The starting design was a 120-residue nanobody modelled against a GntR family transcriptional regulator from Pseudomonadota. All structures and binding outcomes described here were computed, not measured. Residues are numbered sequentially along each chain, not by an antibody scheme.

Target sequence: MPVLKRPPSLTALATQHIRTMIIKGDIPLGAAISERGISAELKISKTPVREALAQLRQEGLVTIVPQSGVRVFTLSAREVRAICTFRKALESAALQIALADNPKNLLRDLEAIEARMQKSLGKGDVRAYLDLDTEFHLAFFANCGNSYLQNAYGLYSGKIAALRTHLAAMPQHTSLSLQEHGEIVRSVGKGDVPALVDVLERHIGRTQETYEIGVEDISWPDGRRVPQANPIRRDTAASGPVSKSVSRSRRPMPSGVR

Starting design: QVQLVESGGGLVQAGGSLRLSCAASGFEASNGMVAWFRRAPGKEREFVAYIDYIPFSREYTDSVKGRFTISRDHAKNTVSLQMNSLRPEDTAVYYCAKLSFDGDDLFDYWGQGTRVTVSA

Backbone model:
């Protein structure tokens, strides 16, 4: 085993690992996170894991539920609206600054990412497509030259990426999103700021509407709704009793779909 | 599969500059922290810098802060290390690596290395 002199902090590495598991859906929405379990999996002590979970709480990826411990975040239509409004504000600003200050690098990055998105979608590689979708929007910030914008967006970039895993993989949405990304690339190439702002805002607005509808299909801890096309999640959790409220738990469950 | 190939090493005089590149493939930027390490003659490998994309972050070992800059080029799918104000003690074989928690090490994927020599 190689000995690493002055490695990156174990807290930073644990944080990245747990964030990736949440983004990929390896730990489902609302699921409990065990400090002991993570410590055993990563073969590190509980202290860096505890610190990592504190950082992830700041990022909105986990919550502390009193007497229940740490859990992966849950979603509501209100939360979706809030994060998409945040995205509109910051992504539009970063994209316009990047176009003004670094147009050639911005275009080169966006063209490369779009081409890879088309290839991954054509191969049915949904995970790669979603990762590249995240990279496409982060490229605005990578090219904007403003660390305050990068840091502000970065704090929630993991949650934004996680939402794509749970809400963005529908064929109608991915087809329209790829088309809109193409319009963004062309507007950057022409330097057409009004068209660029218009297509970005339409894209995020349509994404918000898609996500708001999709949230109604996500299972909660106190009741089960089975997402379309995810049959392996149906058989794992008999949800324990979470609430004594009676009438609100009757929401439809879109169960039995592959 | 993950592949990492370093380039850009060479001989340079103290105070000079070099730019190293790591051609990184088999993973997307949003799904991988990449780090540079170095091994001086007779010494163990040491961390130099890393870059991550979610969140967008970079970290440097103290001895290179202000002199080295790590960056990622999405179009070329490369991670670069711009090394300025080089000193003889920066002489080492430089490696790029990708974070993994598989197996016994935090970094399981390594390039073959590129040699940097800084002469007085």
């Amino acid at each position: 085993m190689p000995v690493l002199k002055r490695p990156p902090s174990l807290t930073a590495l644990a944080t990245q690992h747990i964030r990736t598991m949440i983004i990929k859906g390896d730990i489902p929405l609302g699921a409990a996170i065990s400090e002991r379990g993570i410590s055993a999996e990563l073969k590190i002590s509980k202290t860096p894991v505890r610190e990592a979970l504190a950082q992830l709480r700041q990022e909105g990826l986990v919550t502390i539920v009193p007497q229940s411990g740490v859990r992966v975040f849950t979603l509501s239509a209100r939360e979706v609206r809030a994060i998409c409004t945040f995205r509109k504000a910051l992504e539009s600003a970063a994209l316009q600054i990047a176009l003004a200050d670094n147009p050639k690098n911005l275009l080169r990055d966006l063209e490369a990412i779009e081409a890879r998105m088309q290839k991954s979608l054509g191969k049915g590689d949904v995970r790669a497509y979603l990762d590249l979708d995240t990279e496409f929007h982060l490229a605005f910030f990578a090219n904007c030259g403003n660390s305050y914008l990068q840091n502000a967006y970065g704090l929630y970039s993991g949650k934004i990426a996680a939402l794509r895993t749970h809400l963005a993989a529908m064929p109608q949405h991915t087809s329209l999103s790829l088309q809109e990304h193409g319009e963004i690339v062309r507007s950057v190439g022409k330097g057409d700021v009004p068209a660029l702002v218009d297509v970005l805002e339409r894209h995020i607005g349509r994404t918000q509407e898609t996500y708001e509808i999709g949230v109604e299909d996500i299972s909660w801890p106190d009741g089960r709704r089975v997402p379309q096309a995810n049959p392996i999640r149906r058989d794992t959790a008999a949800s324990g009793p979470v609430s004594k409220s009676v009438s609100r738990s009757r929401r439809p469950m879109p169960s039995g779909v592959r | 599969q993950v592949q990492l190939v370093e380039s850009g090493g060479g001989l340079v005089q103290a105070g000079g500059s070099l730019r190293l590149s790591c051609a990184a493939s088999g993973f997307e930027a949003s799904n991988g922290m990449v780090a540079w390490f170095r091994r001086a003659p007779g010494k163990e490998r040491e961390f130099v810098a890393y870059i991550d994309y979610i969140p967008f972050s970079r970290e440097y070992t103290d001895s290179v802060k202000g002199r080295f800059t790590i960056s990622r080029d999405h179009a070329k799918n490369t991670v670069s290390l711009q090394m300025n104000s080089l000193r003889p003690e920066d002489t080492a074989v430089y490696y790029c690596a990708k974070l993994s928690f598989d197996g016994d090490d935090l970094f399981d994927y390594w390039g073959q290395g590129t040699r940097v020599t800084v002469s007085a």

The binder engaged the target through all three CDRs and its framework. In CDR1, E28 formed a salt bridge with target R116. In CDR2, I54 hydrogen-bonded through its backbone to target R19 and lay against I23 and S157. The CDR3 residues L99, F101 and L106 gathered around target L13 on an N-terminal helix, while framework residues F37, R45 and F47 held the target loop preceding that helix.

## Design 1: M33V

M33V altered a CDR1 methionine that rested on target L13. As a result of the substitution, predicted affinity toward the target was reduced, and the starting design remained the incumbent. The variant could not be placed reliably, but the shorter, branched valine may have been unable to reach L13.

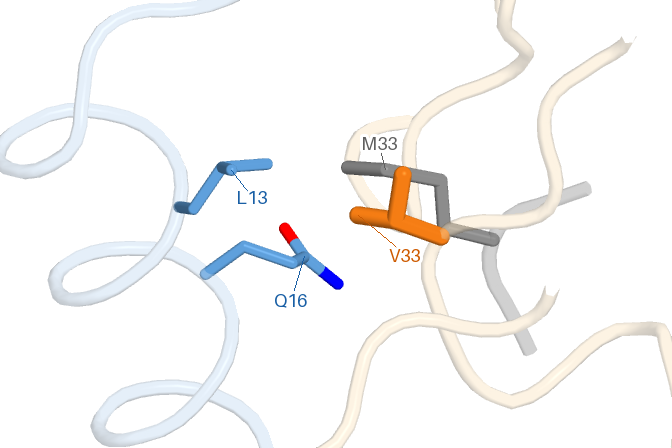
M33V beside target L13 and Q16, with the old side chain in gray, the new one in orange and target residues in blue. Throughout, dashed lines are the polar contacts of just the one model drawn; the description keeps to bonds found in a majority of the models.

## Design 2: N31D

N31D put a charge on a CDR1 residue that only grazed target T20, K24 and D131. Owing to this substitution, the modelled complex weakened greatly, and the incumbent was kept. No dependable binding mode emerged. Repulsion from target D131 may have outweighed any attraction to K24.

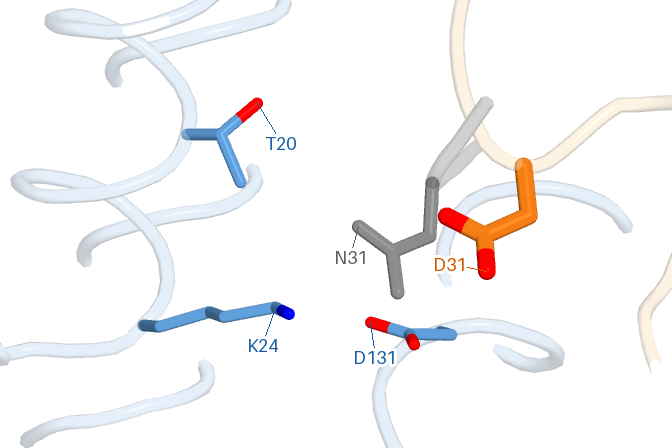
N31D laid onto the earlier design's pose, with target T20, K24 and D131.

## Design 3: F101T

F101T removed a CDR3 aromatic ring that contacted target L13, H17 and L42. Set against the incumbent, the variant was a stronger predicted binder, and it was carried forward. T101 lay against target T20 and hydrogen-bonded to K24, suggesting that a small hydroxyl side chain suited this polar stretch of helix. The binder also shifted: its E28, S30 and M33 gained contacts with target A128, T134 and Q16, respectively, while its F56 left target Q150.

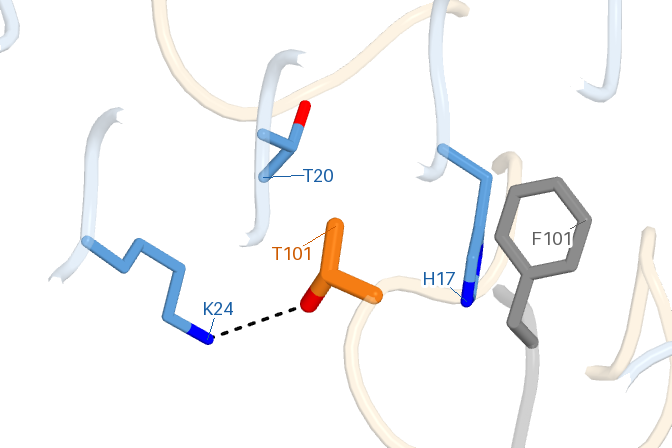
F101T with target H17, T20 and K24, the old binder laid onto the new pose.

## Design 4: E28D and T101I

E28D shortened the CDR1 residue that paired with target R116 and touched A128, D131 and L132, while T101I replaced the threonine at target T20 and K24. Predicted affinity declined sharply, and neither substitution was kept. The variant's placement was uncertain. Isoleucine cannot make the side-chain hydrogen bond to K24, and aspartate may have fallen short of R116, but the two effects could not be separated.

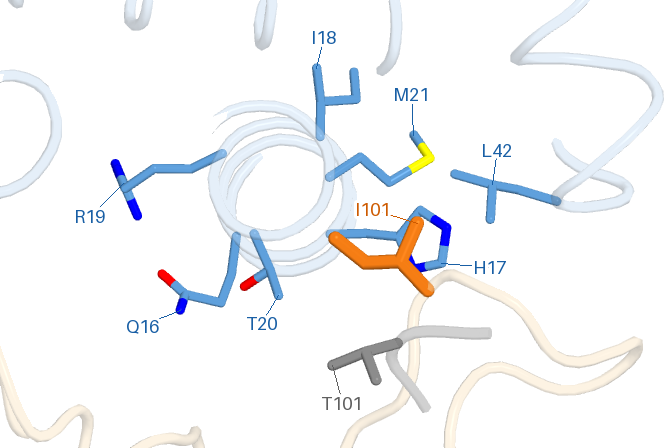
T101I laid onto the earlier design's pose, near target H17, T20, M21 and L42.

## Design 5: I54M

I54M changed the CDR2 residue that bonded through its backbone to target R19 and nestled against I23, T134 and S157. As a result, computed affinity fell, and the incumbent stood. M54 kept the R19 bond and the S157 contact but lost I23 and T134. The binder shifted, gaining some contacts elsewhere but losing those of its E28 with target A128 and its A29 with target E135. In this background, the flexible methionine apparently seated less well than isoleucine.

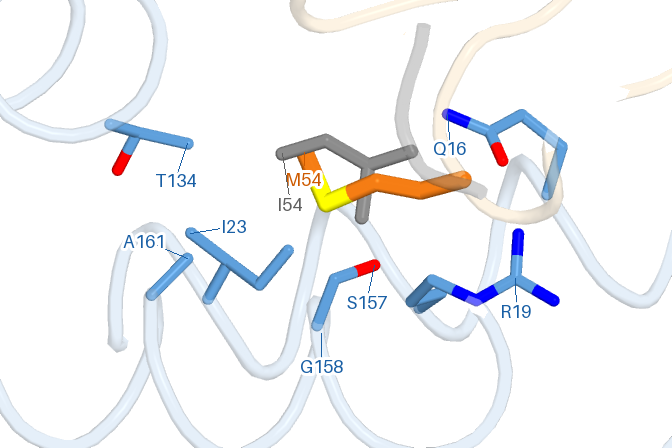
I54M among target R19, I23, T134 and S157.

## Design 6: Y53Q and F107M

Y53Q removed a CDR2 ring lying on target E135 and L138, and F107M removed a CDR3 ring lying on target L13. Owing to the pair, the predicted complex weakened substantially, and both were discarded. The variant had no well-defined pose. Loss of aromatic packing at either site could have been responsible.

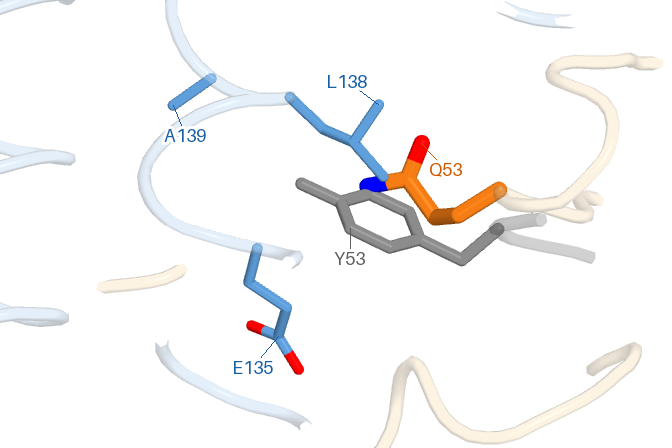
Y53Q beside target E135, L138 and A139.

## Design 7: Y53Q and P55G

Here Y53Q, facing target E135 and L138, was combined with P55G, at a CDR2 proline that touched target G154. Compared with the incumbent, the variant was predicted to be a far weaker binder and was dropped. It could not be positioned with confidence. Glycine may have loosened the loop, although the substitution shared with design 6 also cast suspicion on the loss of tyrosine.

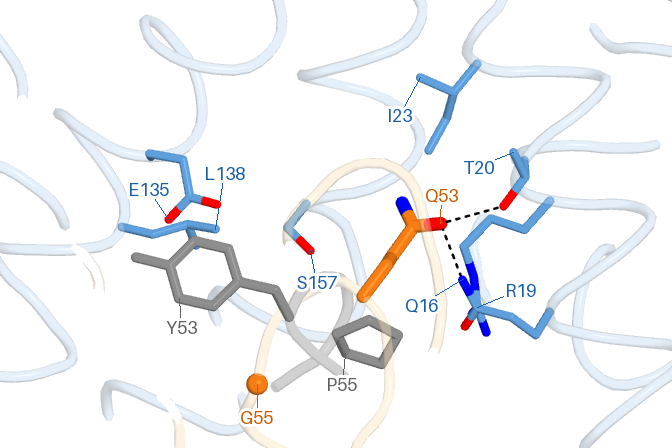
Y53Q and P55G with target R19, I23, E135, L138 and S157.

## Design 8: D52Y

D52Y replaced a CDR2 aspartate that sat against target Q16 and hydrogen-bonded to it. For this variant, modelled affinity declined steeply, leaving the incumbent in place. No trustworthy contacts could be assigned. The bulky ring plausibly crowded a site that had accommodated a short polar group.

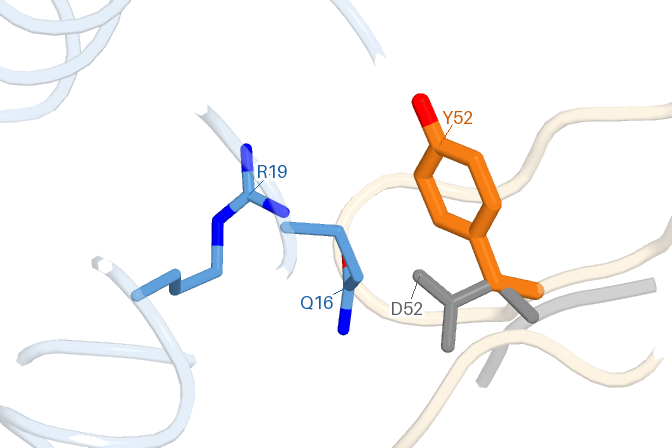
D52Y beside target Q16 and R19.

## Design 9: Y53E

Y53E changed only the tyrosine that covered target E135 and L138. As a result, much of the predicted affinity was lost, and the substitution was rejected. The binding mode was unresolved, but glutamate probably both gave up the ring's packing against L138 and brought a like charge toward E135.

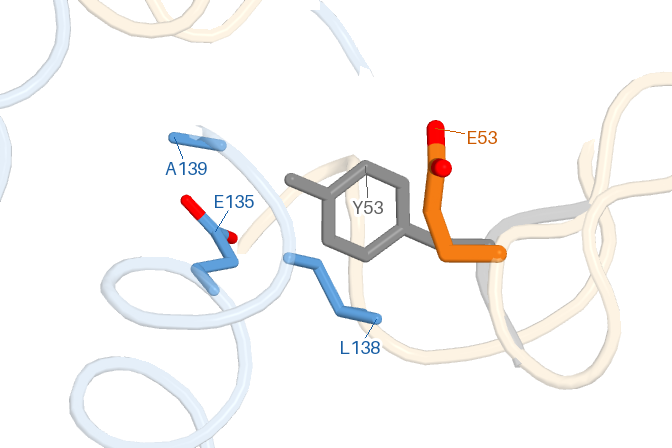
Y53E beside target E135, L138 and A139.

## Design 10: A29T and D105E

A29T enlarged a CDR1 alanine that touched target E135 and bonded to it through the backbone, while D105E lengthened a CDR3 residue that merely brushed target K43. Owing to these substitutions, the computed complex weakened markedly, and neither was retained. No reliable pose was obtained. Threonine may have disturbed the close approach to E135, although a contribution from D105E could not be excluded.

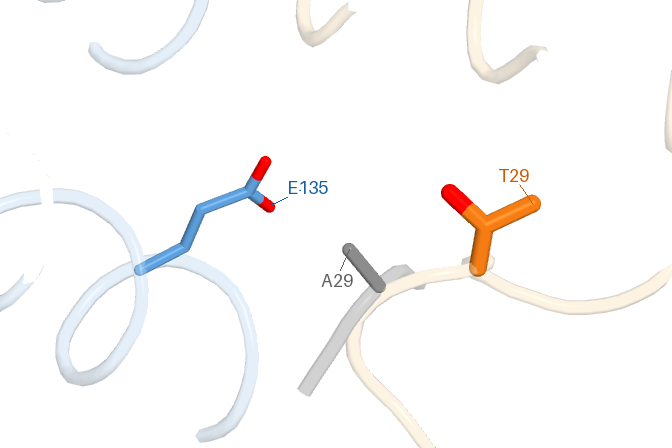
A29T beside target E135.

## Design 11: T101Q

T101Q placed a longer polar side chain where threonine met target T20 and bonded to K24. Set against the incumbent, the variant was a weaker predicted binder and was not kept. Q101 still touched T20 but no longer bonded to K24. New framework contacts with target L4, K5 and D109 apparently did not compensate, suggesting that the reach of the polar group mattered.

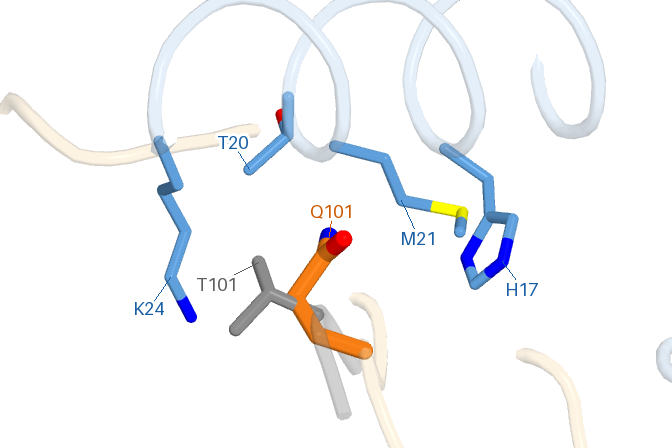
T101Q with target H17, T20, M21 and K24.

## Design 12: T101E

T101E introduced an acid at the same contact with target T20 and K24. Expected affinity declined greatly, and T101 stayed. Although pairing with the lysine might have seemed favorable, the variant had no credible pose. Like glutamine, glutamate may have been too long, with the added cost of partly burying a charge.

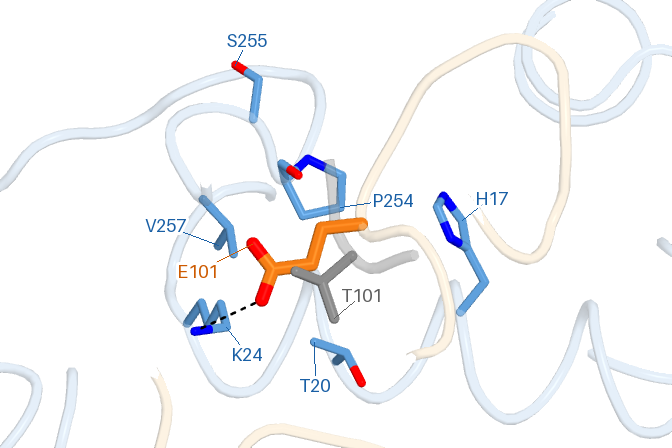
T101E with target H17, T20, K24, P254, S255 and V257.

## Design 13: L99Y and T101H

L99Y enlarged a CDR3 leucine resting on target Q16, and T101H put a ring in place of the threonine at target T20 and K24. As a result, predicted affinity dropped far below that of the incumbent, which was retained. The interface was poorly defined. Either larger side chain might have crowded the target helix.

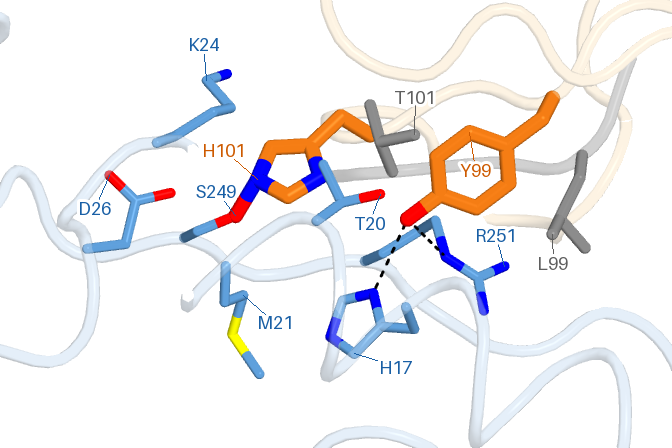
T101H and L99Y with target H17, T20, M21 and K24.

## Design 14: Y53K and D104S

Y53K replaced the tyrosine on target E135 and L138, and D104S removed a CDR3 charge in marginal contact with target E41, L42 and K43. Owing to the pair, the modelled complex weakened severely, and both were set aside. The variant could not be reliably placed. D104S confounded the result, but every design lacking Y53 had fared poorly, whether the replacement was neutral, acidic or basic, which suggested a need for the ring itself.

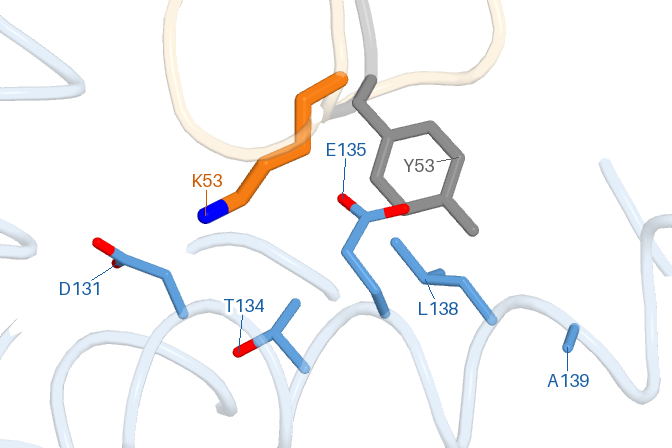
Y53K with target D131, T134, E135 and L138.

## Design 15: N31M and I54M

N31M replaced the CDR1 asparagine that by now lay against target D131, and I54M again changed the residue at target R19, I23, T134 and S157. Relative to the incumbent, this variant was a stronger predicted binder, and both substitutions were carried forward with F101T.

M31 made no steady contact with the target, while M54 kept the backbone bond to R19 and touched I23, S157 and G158. The pose shifted: binder E28 exchanged its salt bridge to target R116 for a backbone hydrogen bond and left A128 and D131, binder A29 reached target A128, and binder S30 bonded to target E135. Because I54M alone had been unfavorable in the same background, the gain appeared to depend on N31M, perhaps through a rearrangement of CDR1. Whether N31M would help without M54 was not tested.

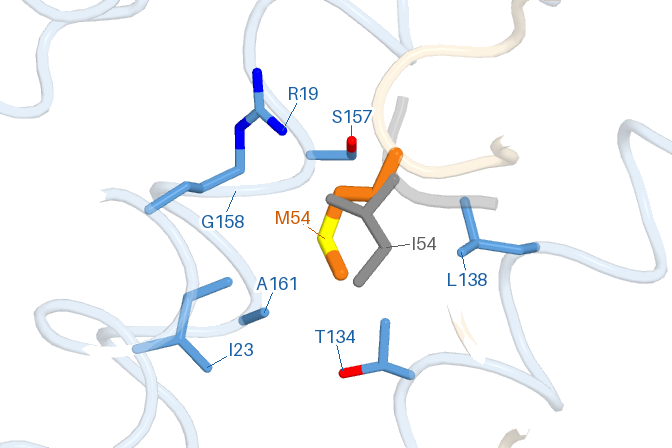
I54M among target R19, I23, T134, S157, G158 and A161.

## Design 16: L106F

L106F enlarged a CDR3 leucine that contacted target L13 and L42. For this variant, predicted affinity improved, and it became the incumbent. F106 kept both contacts and added target A14, H17 and I44, so the ring probably filled this largely hydrophobic patch more completely. With an accompanying shift, binder T101 reached target H17, and binder D104 moved away from the like-charged target E41.

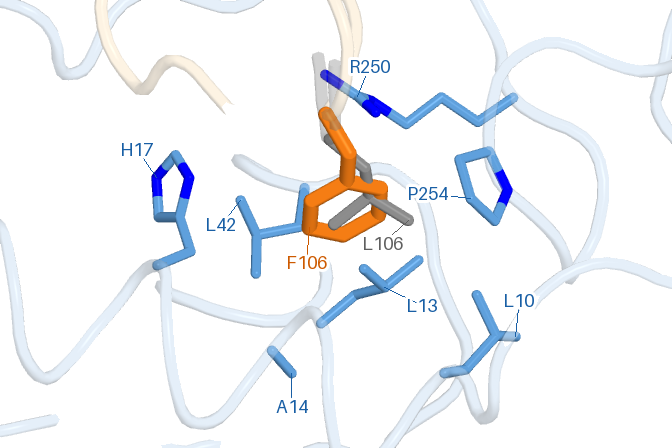
L106F among target L10, L13, A14, H17 and L42.

## Design 17: D108I

D108I replaced a CDR3 aspartate that had no persistent contact with the target. As a result, a large loss of affinity was predicted, and the incumbent was kept. I108 only skimmed target L13. The binder moved, its D52 gaining a salt bridge with target R19 while its S30 and F107 lost target D131 and L13, respectively. These contacts did not readily explain so large an effect; the aspartate may have supported the shape of CDR3.

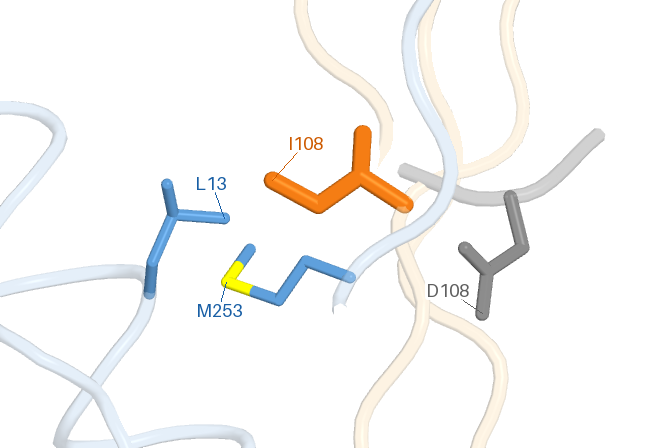
D108I with target L13 and M253.

## The final design and the target's preferences

Design 16 was the best overall. It carried N31M, I54M, F101T and L106F, had a confidently modelled interface, and was predicted to bind far better than the starting design.

Final design: QVQLVESGGGLVQAGGSLRLSCAASGFEASMGMVAWFRRAPGKEREFVAYIDYMPFSREYTDSVKGRFTISRDHAKNTVSLQMNSLRPEDTAVYYCAKLSTDGDDFFDYWGQGTRVTVSA

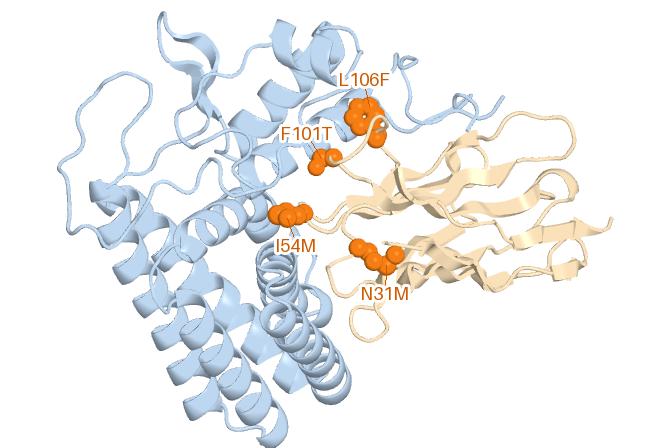
The whole final complex, with the target in pale blue, the binder in pale orange and the side chains that differ from the start as orange spheres.

Along the target's N-terminal helix, the predictions favored hydrophobic bulk at one end and compact polar groups at the other. Binder M33, F106 and F107 covered target L13, with the F106 ring extending to L42 and I44. Binder T101 fitted against target H17 and T20 and hydrogen-bonded to K24, which also formed a salt bridge with binder D102.

In CDR2, the predictions favored a short polar residue at 52 and an aromatic ring at 53, against target L138. Position 54 supplied a backbone bond to target R19 and a hydrophobic side chain near I23 and S157, with methionine favored only alongside M31. In CDR1, the small A29 and S30 sat close to target A128, D131 and E135. Framework contacts, including those of F37 and F47 with the target's N-terminal loop, were never varied.

The predictions disfavored acids at binder positions 31, 53 and 101, glutamine at 101, valine at 33 and a bulky ring at 52. They also argued against treating residues outside the interface as free to change, since replacing binder D108 with isoleucine was very costly in the model.